# Varying a nanobody against Sb8

The target is Sb8.

Target sequence: MPFPTLELLRQQCRIDSDNHTEDDLLDNYARAAIKRVENYLNRRLYEQAVPEGDPDGLLATDDVTLAIMLAVGYWYENREAQTLPTGFKALLEPYRFIPL

Starting nanobody, numbered sequentially along its chain: QLQLQESGPGLVKPSETLSLTCTVSGGSVDGAFYYWGWIRQPPGKGLEWIGHIDYRGVAYYNPSLENRVTISVDTSKNQFSLKLSSVTAADTAVYYCARAEKTNSILTVGDFDYRGQGTLVTVSS

This is the structural model for those sequences.
């Protein structure tokens, strides 16, 4: 599964599929969530293939996609939140890169 | 409204590097849900996908071109660019910059439906 689409994020946030008025907000949250995943994992995310030049990269899996969706949905419902939702790190922990 | 405009030299000598810039207005290249791409149409032929890039600078290239192509994004100028090295007459084409929205489906040339007007690049001595 690739990174969440706008359509999937509207579903996560219970926004009607034809309501595009919050697309910029969803975009801001998605970019922040992707960055938080990359920082936590110490790995760059890829949607299609990990390039040979970045062997530590991670091809997005369903767990990563879910973590992004949880963060976006959590922030959407809790506009004053300064934290990550419960389970965000737990979903990502198996993919965390530990440098040798 | 979203507008994409190609700019760059229309004539390139064989073995040199073709360099084009796409300027985006009415929208932003830093959105997470879009790919910014280059496609071309050689005379009398169909559209060929060259490659695309996302806001983070992650690029994807047509395997037939990947050893000669570089796509980059400059979010501060709201632009993205194409460099195609070691050109030959086969690289003569109309070049388009374009945007595609990310979906769960396999991306095709047709998904790049928001395009510039195109610029002819001729490779000739």
């Amino acid at each position: 599964m690739p990174f969440p689409t706008l359509e999937l994020l509207r579903q996560q946030c219970r926004i009607d599929s034809d309501n595009h008025t919050e697309d910029d907000l969803l975009d801001n949250y998605a970019r922040a969530a992707i960055k938080r995943v990359e920082n936590y994992l110490n790995r760059r995310l890829y949607e299609q293939a990990v390039p040979e030049g970045d062997p530590d990269g991670l091809l997005a899996t369903d767990d990563v996609t879910l973590a992004i969706m949880l963060a976006v949905g959590y922030w959407y419902e809790n506009r004053e939140a300064q934290t990550l939702p419960t389970g965000f790190k737990a979903l990502l922990e198996p993919y965390r890169f530990i440098p040798l | 409204q979203l507008q994409l405009q190609e700019s760059g030299p229309g004539l390139v000598k064989p073995s040199e590097t073709l360099s084009l810039t796409c300027t985006v207005s009415g929208g932003s290249v830093d959105g997470a849900f879009y790919y910014w791409g280059w496609i071309r149409q050689p005379p009398g032929k169909g559209l060929e996908w060259i490659g695309h890039i996302d806001y983070r600078g992650v690029a994807y290239y047509n395997p037939s071109l990947e050893n000669r192509v570089t796509i980059s994004v400059d979010t501060s100028k709201n632009q993205f660019s194409l460099k195609l090295s070691s050109v030959t007459a086969a690289d003569t084409a109309v070049y388009y910059c374009a945007r595609a929205e990310k979906t769960n489906s396999i991306l095709t040339v047709g998904d790049f439906d928001y395009r510039g007007q195109g610029t002819l690049v001729t490779v000739s001595s």

All structures and outcomes here are computed predictions, and none has been confirmed by experiment.

## Round 1: Val58Tyr

Val58, in the binder's CDR2 loop, rests against the target's Tyr46. What happens when it becomes a tyrosine too?

Result: Predicted binding is about the same, and the starting design remains the running best. Tyr58 still meets target Tyr46, so the larger ring finds no new partner.

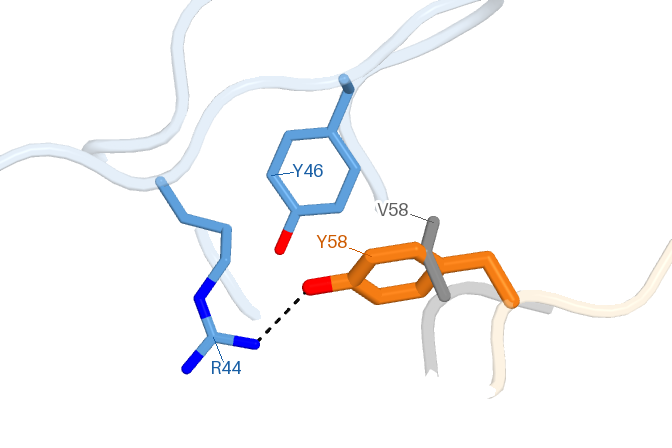
Val58Tyr beside target Arg44 and Tyr46, with the old side chain in gray, the new one in orange and target residues in blue. The close-ups each come from a single predicted structure, whose polar contacts are dashed; the text follows the consensus of the predictions, so the two can differ.

## Round 2: Gly57Tyr

Gly57 in CDR2 only grazes the target's Arg44. How does a large aromatic side chain fare here?

Result: No real change is predicted, so glycine stays. Tyr57 makes no lasting contact with the target, and the contacts gained and lost elsewhere may offset each other.

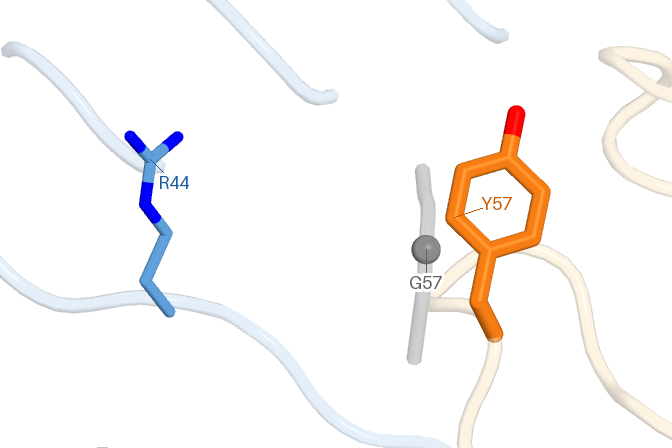
Gly57Tyr, shown with target Arg44.

## Round 3: Val58Phe

What if phenylalanine, a ring without tyrosine's hydroxyl, takes the place of binder Val58 against target Tyr46?

Result: The mutation is expected to make little difference and is set aside. Phe58 keeps the same partner, which suggests that a ring offers no advantage here, with or without a hydroxyl.

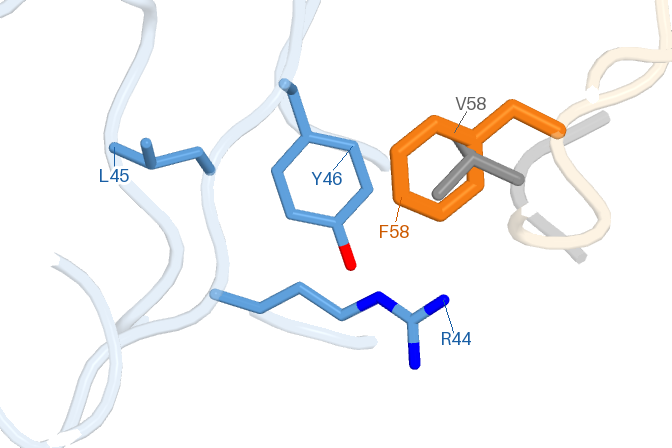
Val58Phe near target Arg44, Leu45 and Tyr46.

## Round 4: Val58Ile

Isoleucine keeps valine's branched shape and adds one carbon. Does that matter where binder Val58 meets target Tyr46?

Result: Predicted binding is essentially unchanged, and valine stays. Ile58 also lies against target Tyr46. All four side chains seem to serve this contact about equally well.

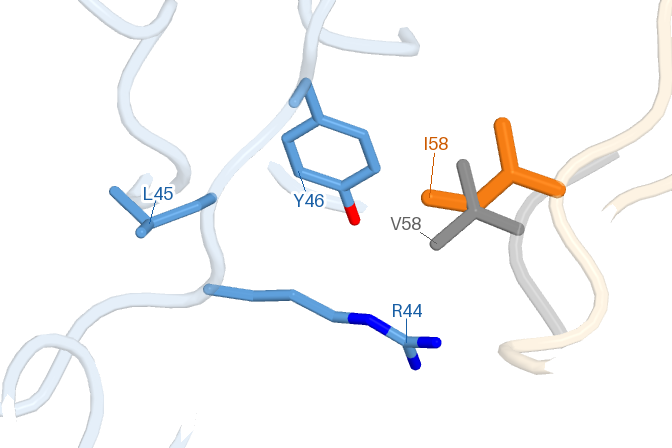
Val58Ile near target Arg44, Leu45 and Tyr46.

## Round 5: Tyr35Trp

Tyr35 in CDR1 forms a hydrogen bond with the target's Glu47. What comes of exchanging it for tryptophan?

Result: Predicted binding is stronger, and this variant becomes the running best. Trp35 lies against target Glu47 in place of the hydrogen bond. Binder Tyr60 also gains a hydrogen bond to the backbone of target Gln48, and binder Asn104 meets target Pro2. The broader ring may seat the nanobody more snugly on the target loop.

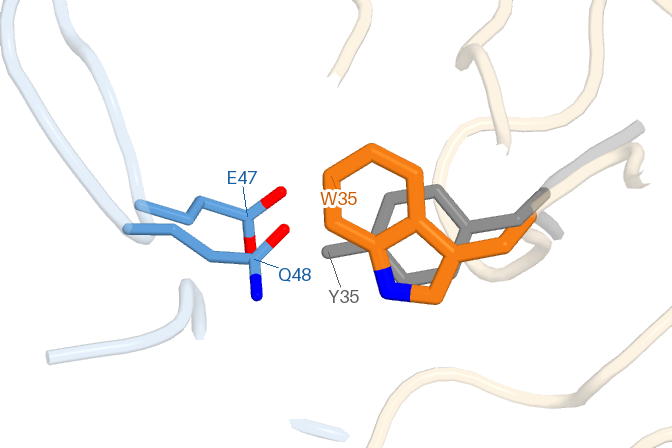
Tyr35Trp beside target Glu47 and Gln48.

## Round 6: Asn104Asp

Asn104 in CDR3 now touches the target's Pro2. What does aspartate, similar in shape but negatively charged, do there?

Result: It is expected neither to help nor to hurt, so asparagine is kept. Asp104 only brushes target Pro2 and Thr5, suggesting that this contact contributes little.

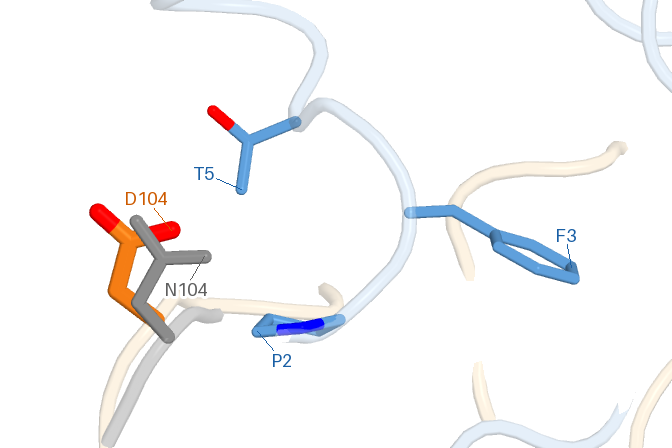
Asn104Asp with target Pro2, Phe3 and Thr5.

## Round 7: Leu107Pro

Leu107 in CDR3 has no consistent contact with the target. Does a proline at this position change anything?

Result: The mutation is expected to help, and it joins Trp35 in the running best. Pro107 itself only skims target Gln48, but the neighboring binder residue Ile106 now rests against that glutamine. Proline restricts backbone motion, so it may hold CDR3 in a shape that suits the target.

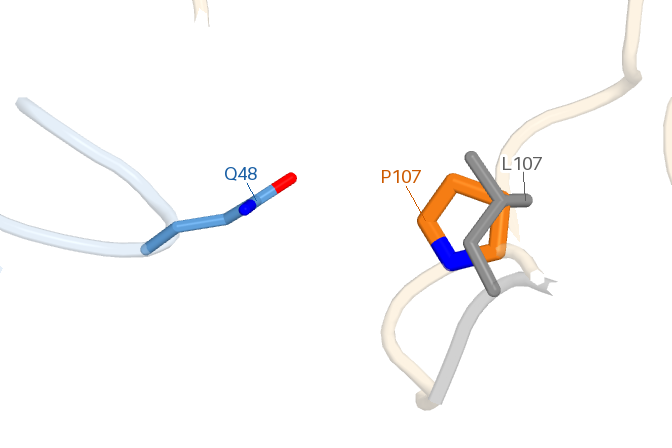
Leu107Pro, shown with target Gln48.

## Round 8: Arg56Gln

Arg56 in CDR2 forms a salt bridge with target Glu38, leans on target Phe3 and hydrogen-bonds to the backbone of target Leu45. It also makes a backbone hydrogen bond with target Arg44, whose positive charge lies close to its own. How does neutral glutamine compare?

Result: Predicted binding is much weaker, and arginine stays. The nanobody shifts on the target, with Gln56 touching target Tyr46 and bonding to the backbone of target Leu45 and Glu47. Binder Trp35, His52 and Tyr55 each lose a contact. Losing the salt bridge and arginine's reach probably outweighs any relief from charge repulsion.

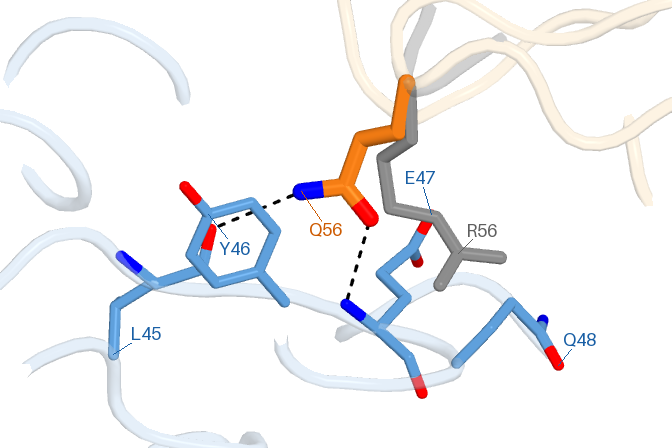
Arg56Gln with target Leu45, Tyr46, Glu47 and Gln48, the old binder laid onto the new pose.

## Round 9: Arg56Asn

Asparagine offers an amide on a shorter side chain. What follows when it replaces binder Arg56 among target Phe3, Glu38, Arg44 and Leu45?

Result: This mutation is expected to hurt badly and is dropped. The variant cannot be placed reliably on the target, so its contacts are unknown. That fits the idea of Arg56 as an anchor.

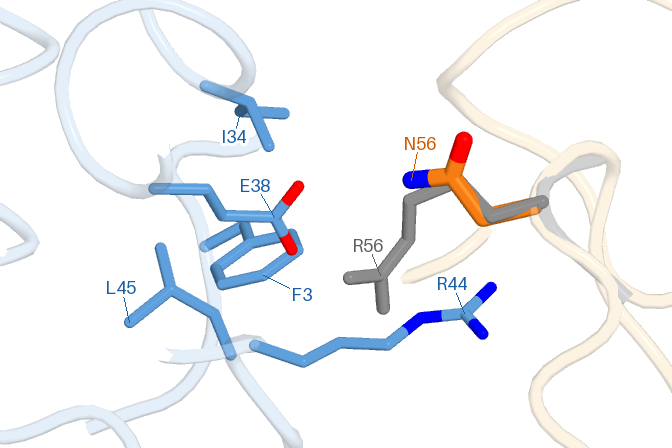
Arg56Asn laid onto the earlier design's pose, with target Phe3, Ile34, Glu38, Arg44 and Leu45.

## Round 10: Tyr55Phe

Tyr55 in CDR2 lies against the target's Arg31. What is the effect of removing just its hydroxyl?

Result: Predicted binding weakens, so tyrosine remains. Phe55 still touches target Arg31, and the contacts do not explain the loss.

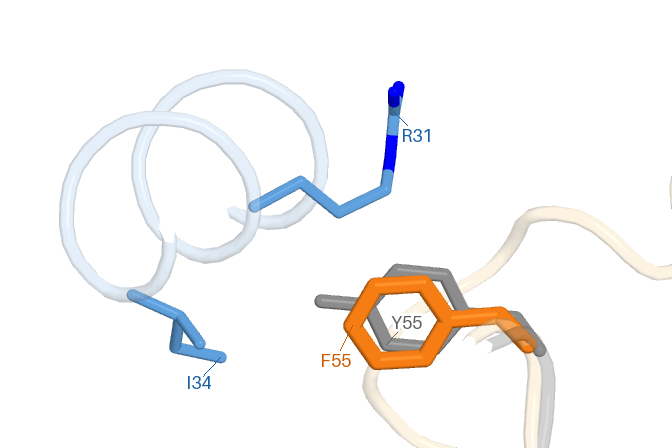
Tyr55Phe beside target Arg31 and Ile34.

## Round 11: Gly31Asn

Gly31 in CDR1 makes only a glancing contact with Asp27, on a target helix. What happens with asparagine in its place?

Result: Stronger binding is predicted, and Asn31 is carried forward with Trp35 and Pro107. Asn31 settles against target Asp27, while binder Asp30 gains a salt bridge with target Arg31. A small polar side chain may suit this charged surface and help position its neighbor.

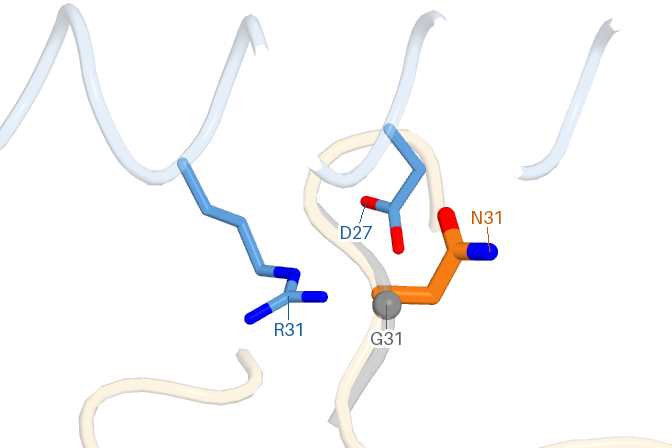
Gly31Asn beside target Asp27 and Arg31.

## Round 12: Tyr60Asn

Tyr60 in CDR2 lies along target Gln48 and Ala49 and hydrogen-bonds to the backbone of both. How does the smaller asparagine fare?

Result: The change is expected to hurt, and the running best keeps tyrosine. Asn60 hydrogen-bonds to target Gln48 alone, and binder Trp35 and His52 lose their contacts with that residue. Tyrosine's length and flat ring probably support this whole patch.

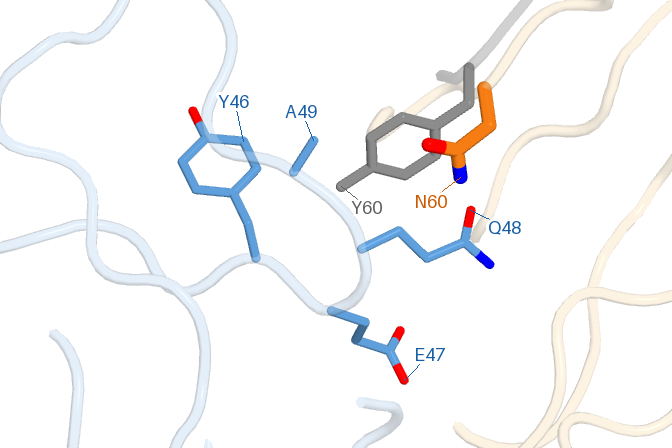
Tyr60Asn with target Tyr46, Glu47, Gln48 and Ala49.

## Round 13: Asn31Tyr

Binder Asn31 sits against target Asp27. What does the larger surface of a tyrosine do here?

Result: Predicted binding is weaker, so Asn31 stays. Tyr31 still meets target Asp27, and binder Ala32 gains a contact with target Arg31, so the contacts give no clear cause. A compact amide may simply suit this charged surface better than a bulky ring.

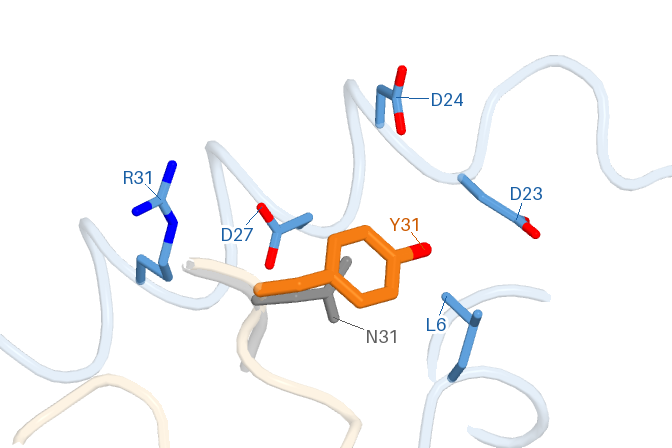
Asn31Tyr with target Leu6, Asp23, Asp24, Asp27 and Arg31.

## Round 14: Arg56Asn

With Asn31 now in the running best, binder Arg56 still engages target Phe3, Glu38, Arg44 and Leu45. How does asparagine at position 56 do in this background?

Result: Once again predicted binding is far weaker, and arginine is retained. No dependable placement emerges for the variant. The added CDR1 contacts apparently cannot make up for the arginine.

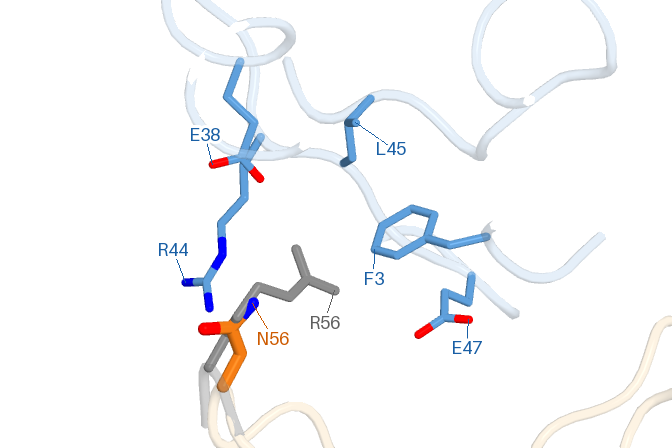
Arg56Asn with target Phe3, Glu38, Arg44, Leu45 and Glu47.

## Round 15: Pro107Ala

Binder Pro107 lightly brushes target Gln48. What if it becomes alanine, which is also small but leaves the backbone freer?

Result: Alanine is expected to hurt, so proline remains. Ala107 has no stable contact with the target. Since proline outranks both leucine and alanine, backbone restraint seems a likelier explanation than side-chain size.

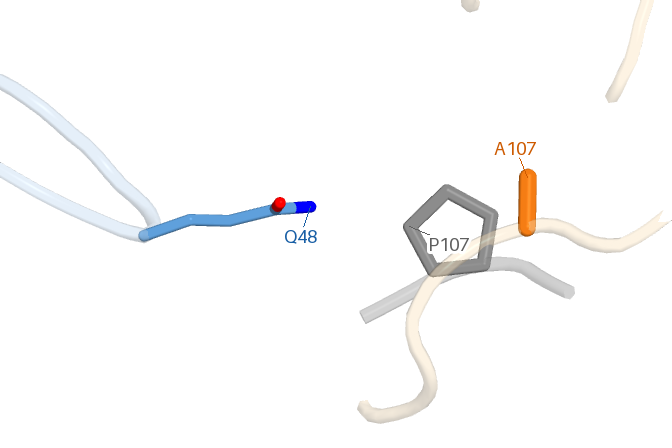
Pro107Ala, shown with target Gln48.

## Round 16: Arg56Ser

Binder Arg56 pairs with target Glu38 and touches target Phe3, Arg44 and Leu45. What is the effect of serine, with its short hydroxyl side chain?

Result: Much weaker binding is predicted, and the running best is unchanged. Where this variant would sit is uncertain. Like glutamine and asparagine, serine lacks arginine's charge and length, and either or both may be what the site needs.

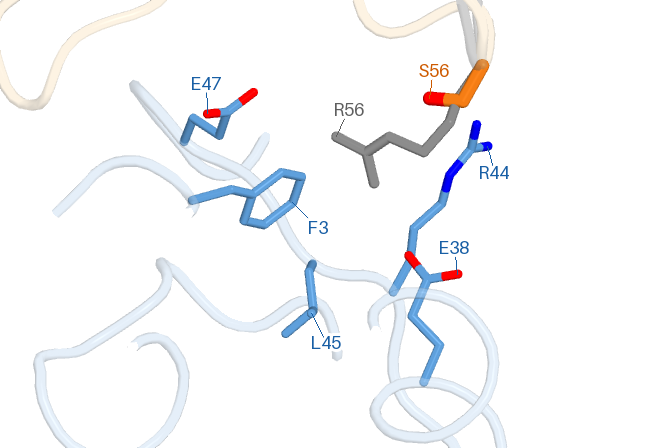
Arg56Ser laid onto the earlier design's pose, with target Phe3, Glu38, Arg44, Leu45 and Glu47.

## Round 17: Asp54Tyr

Asp54 in CDR2 sits near the target's Glu47, another negative charge. What happens when uncharged tyrosine replaces it?

Result: The mutation is expected to hurt greatly and is not kept. Tyr54 touches target Phe3 and Glu47, but binder Lys102 loses its salt bridge to that glutamate, and binder Tyr60 loses its hold on target Ala49. The ring probably crowds the area, costing more than the removal of a like charge returns.

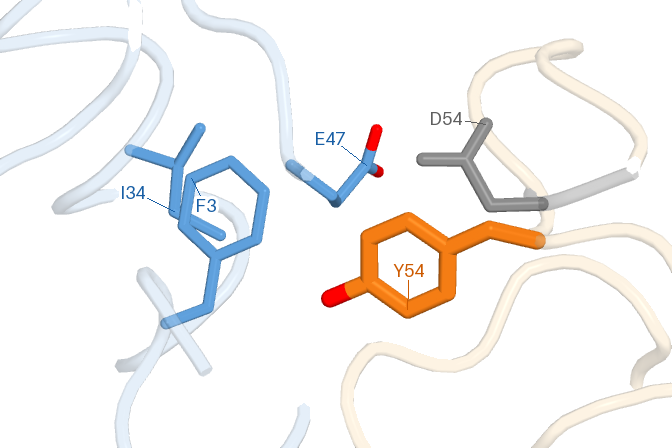
Asp54Tyr with target Phe3, Ile34 and Glu47.

## Round 18: Phe33Val

Phe33 in CDR1 sits among target Thr5, Leu6, Leu9, Leu26, Asp27 and Ala30. How does valine, also hydrophobic but smaller, compare?

Result: Predicted binding is weaker, and phenylalanine stays. Val33 reaches only target Leu6, while binder Trp35 and Tyr60 each lose a contact. Valine is probably too short to fill this largely nonpolar site.

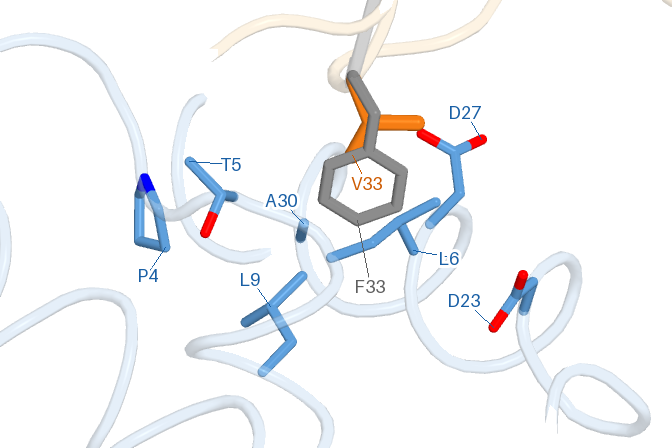
Phe33Val with target Pro4, Thr5, Leu6, Leu9, Asp23, Asp27 and Ala30.

## The overall best design

The best design carries Gly31Asn/Tyr35Trp/Leu107Pro. Its predicted binding is much stronger than that of the starting nanobody, and its interface is modelled with confidence.

Final sequence: QLQLQESGPGLVKPSETLSLTCTVSGGSVDNAFYWWGWIRQPPGKGLEWIGHIDYRGVAYYNPSLENRVTISVDTSKNQFSLKLSSVTAADTAVYYCARAEKTNSIPTVGDFDYRGQGTLVTVSS

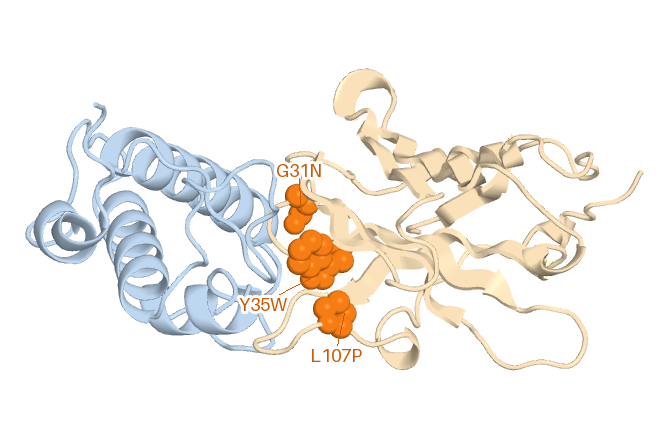
The whole final complex, with the target in pale blue, the binder in pale orange and the side chains that differ from the start as orange spheres.

## What Sb8 wants from a binder

The predictions favor arginine at binder position 56, where a long, positive side chain reaches target Glu38 and the residue also bonds to the target loop at Arg44 and Leu45. Along the target's helices, they favor a large hydrophobic ring at binder position 33, among target Leu6, Leu9 and Leu26, and a compact amide at binder position 31, against target Asp27. Target Arg31 is met by binder Asp30 and Tyr55, with tyrosine preferred to phenylalanine.

On the target loop from Glu47 to Ala49, the predictions favor broad aromatic side chains, binder Trp35 and Tyr60, alongside a salt bridge from binder Lys102. Proline is preferred at binder position 107, probably because it shapes CDR3 and brings Ile106 onto target Gln48.

The changes to avoid most, by these predictions, are shorter neutral residues at binder position 56 and a bulky ring at 54, even though each removes a pairing of like charges. Smaller side chains at binder positions 33 and 60, tyrosine at 31 and alanine at 107 are also expected to hurt. Binder positions 57, 58 and 104 tolerate the substitutions tried, with no predicted gain.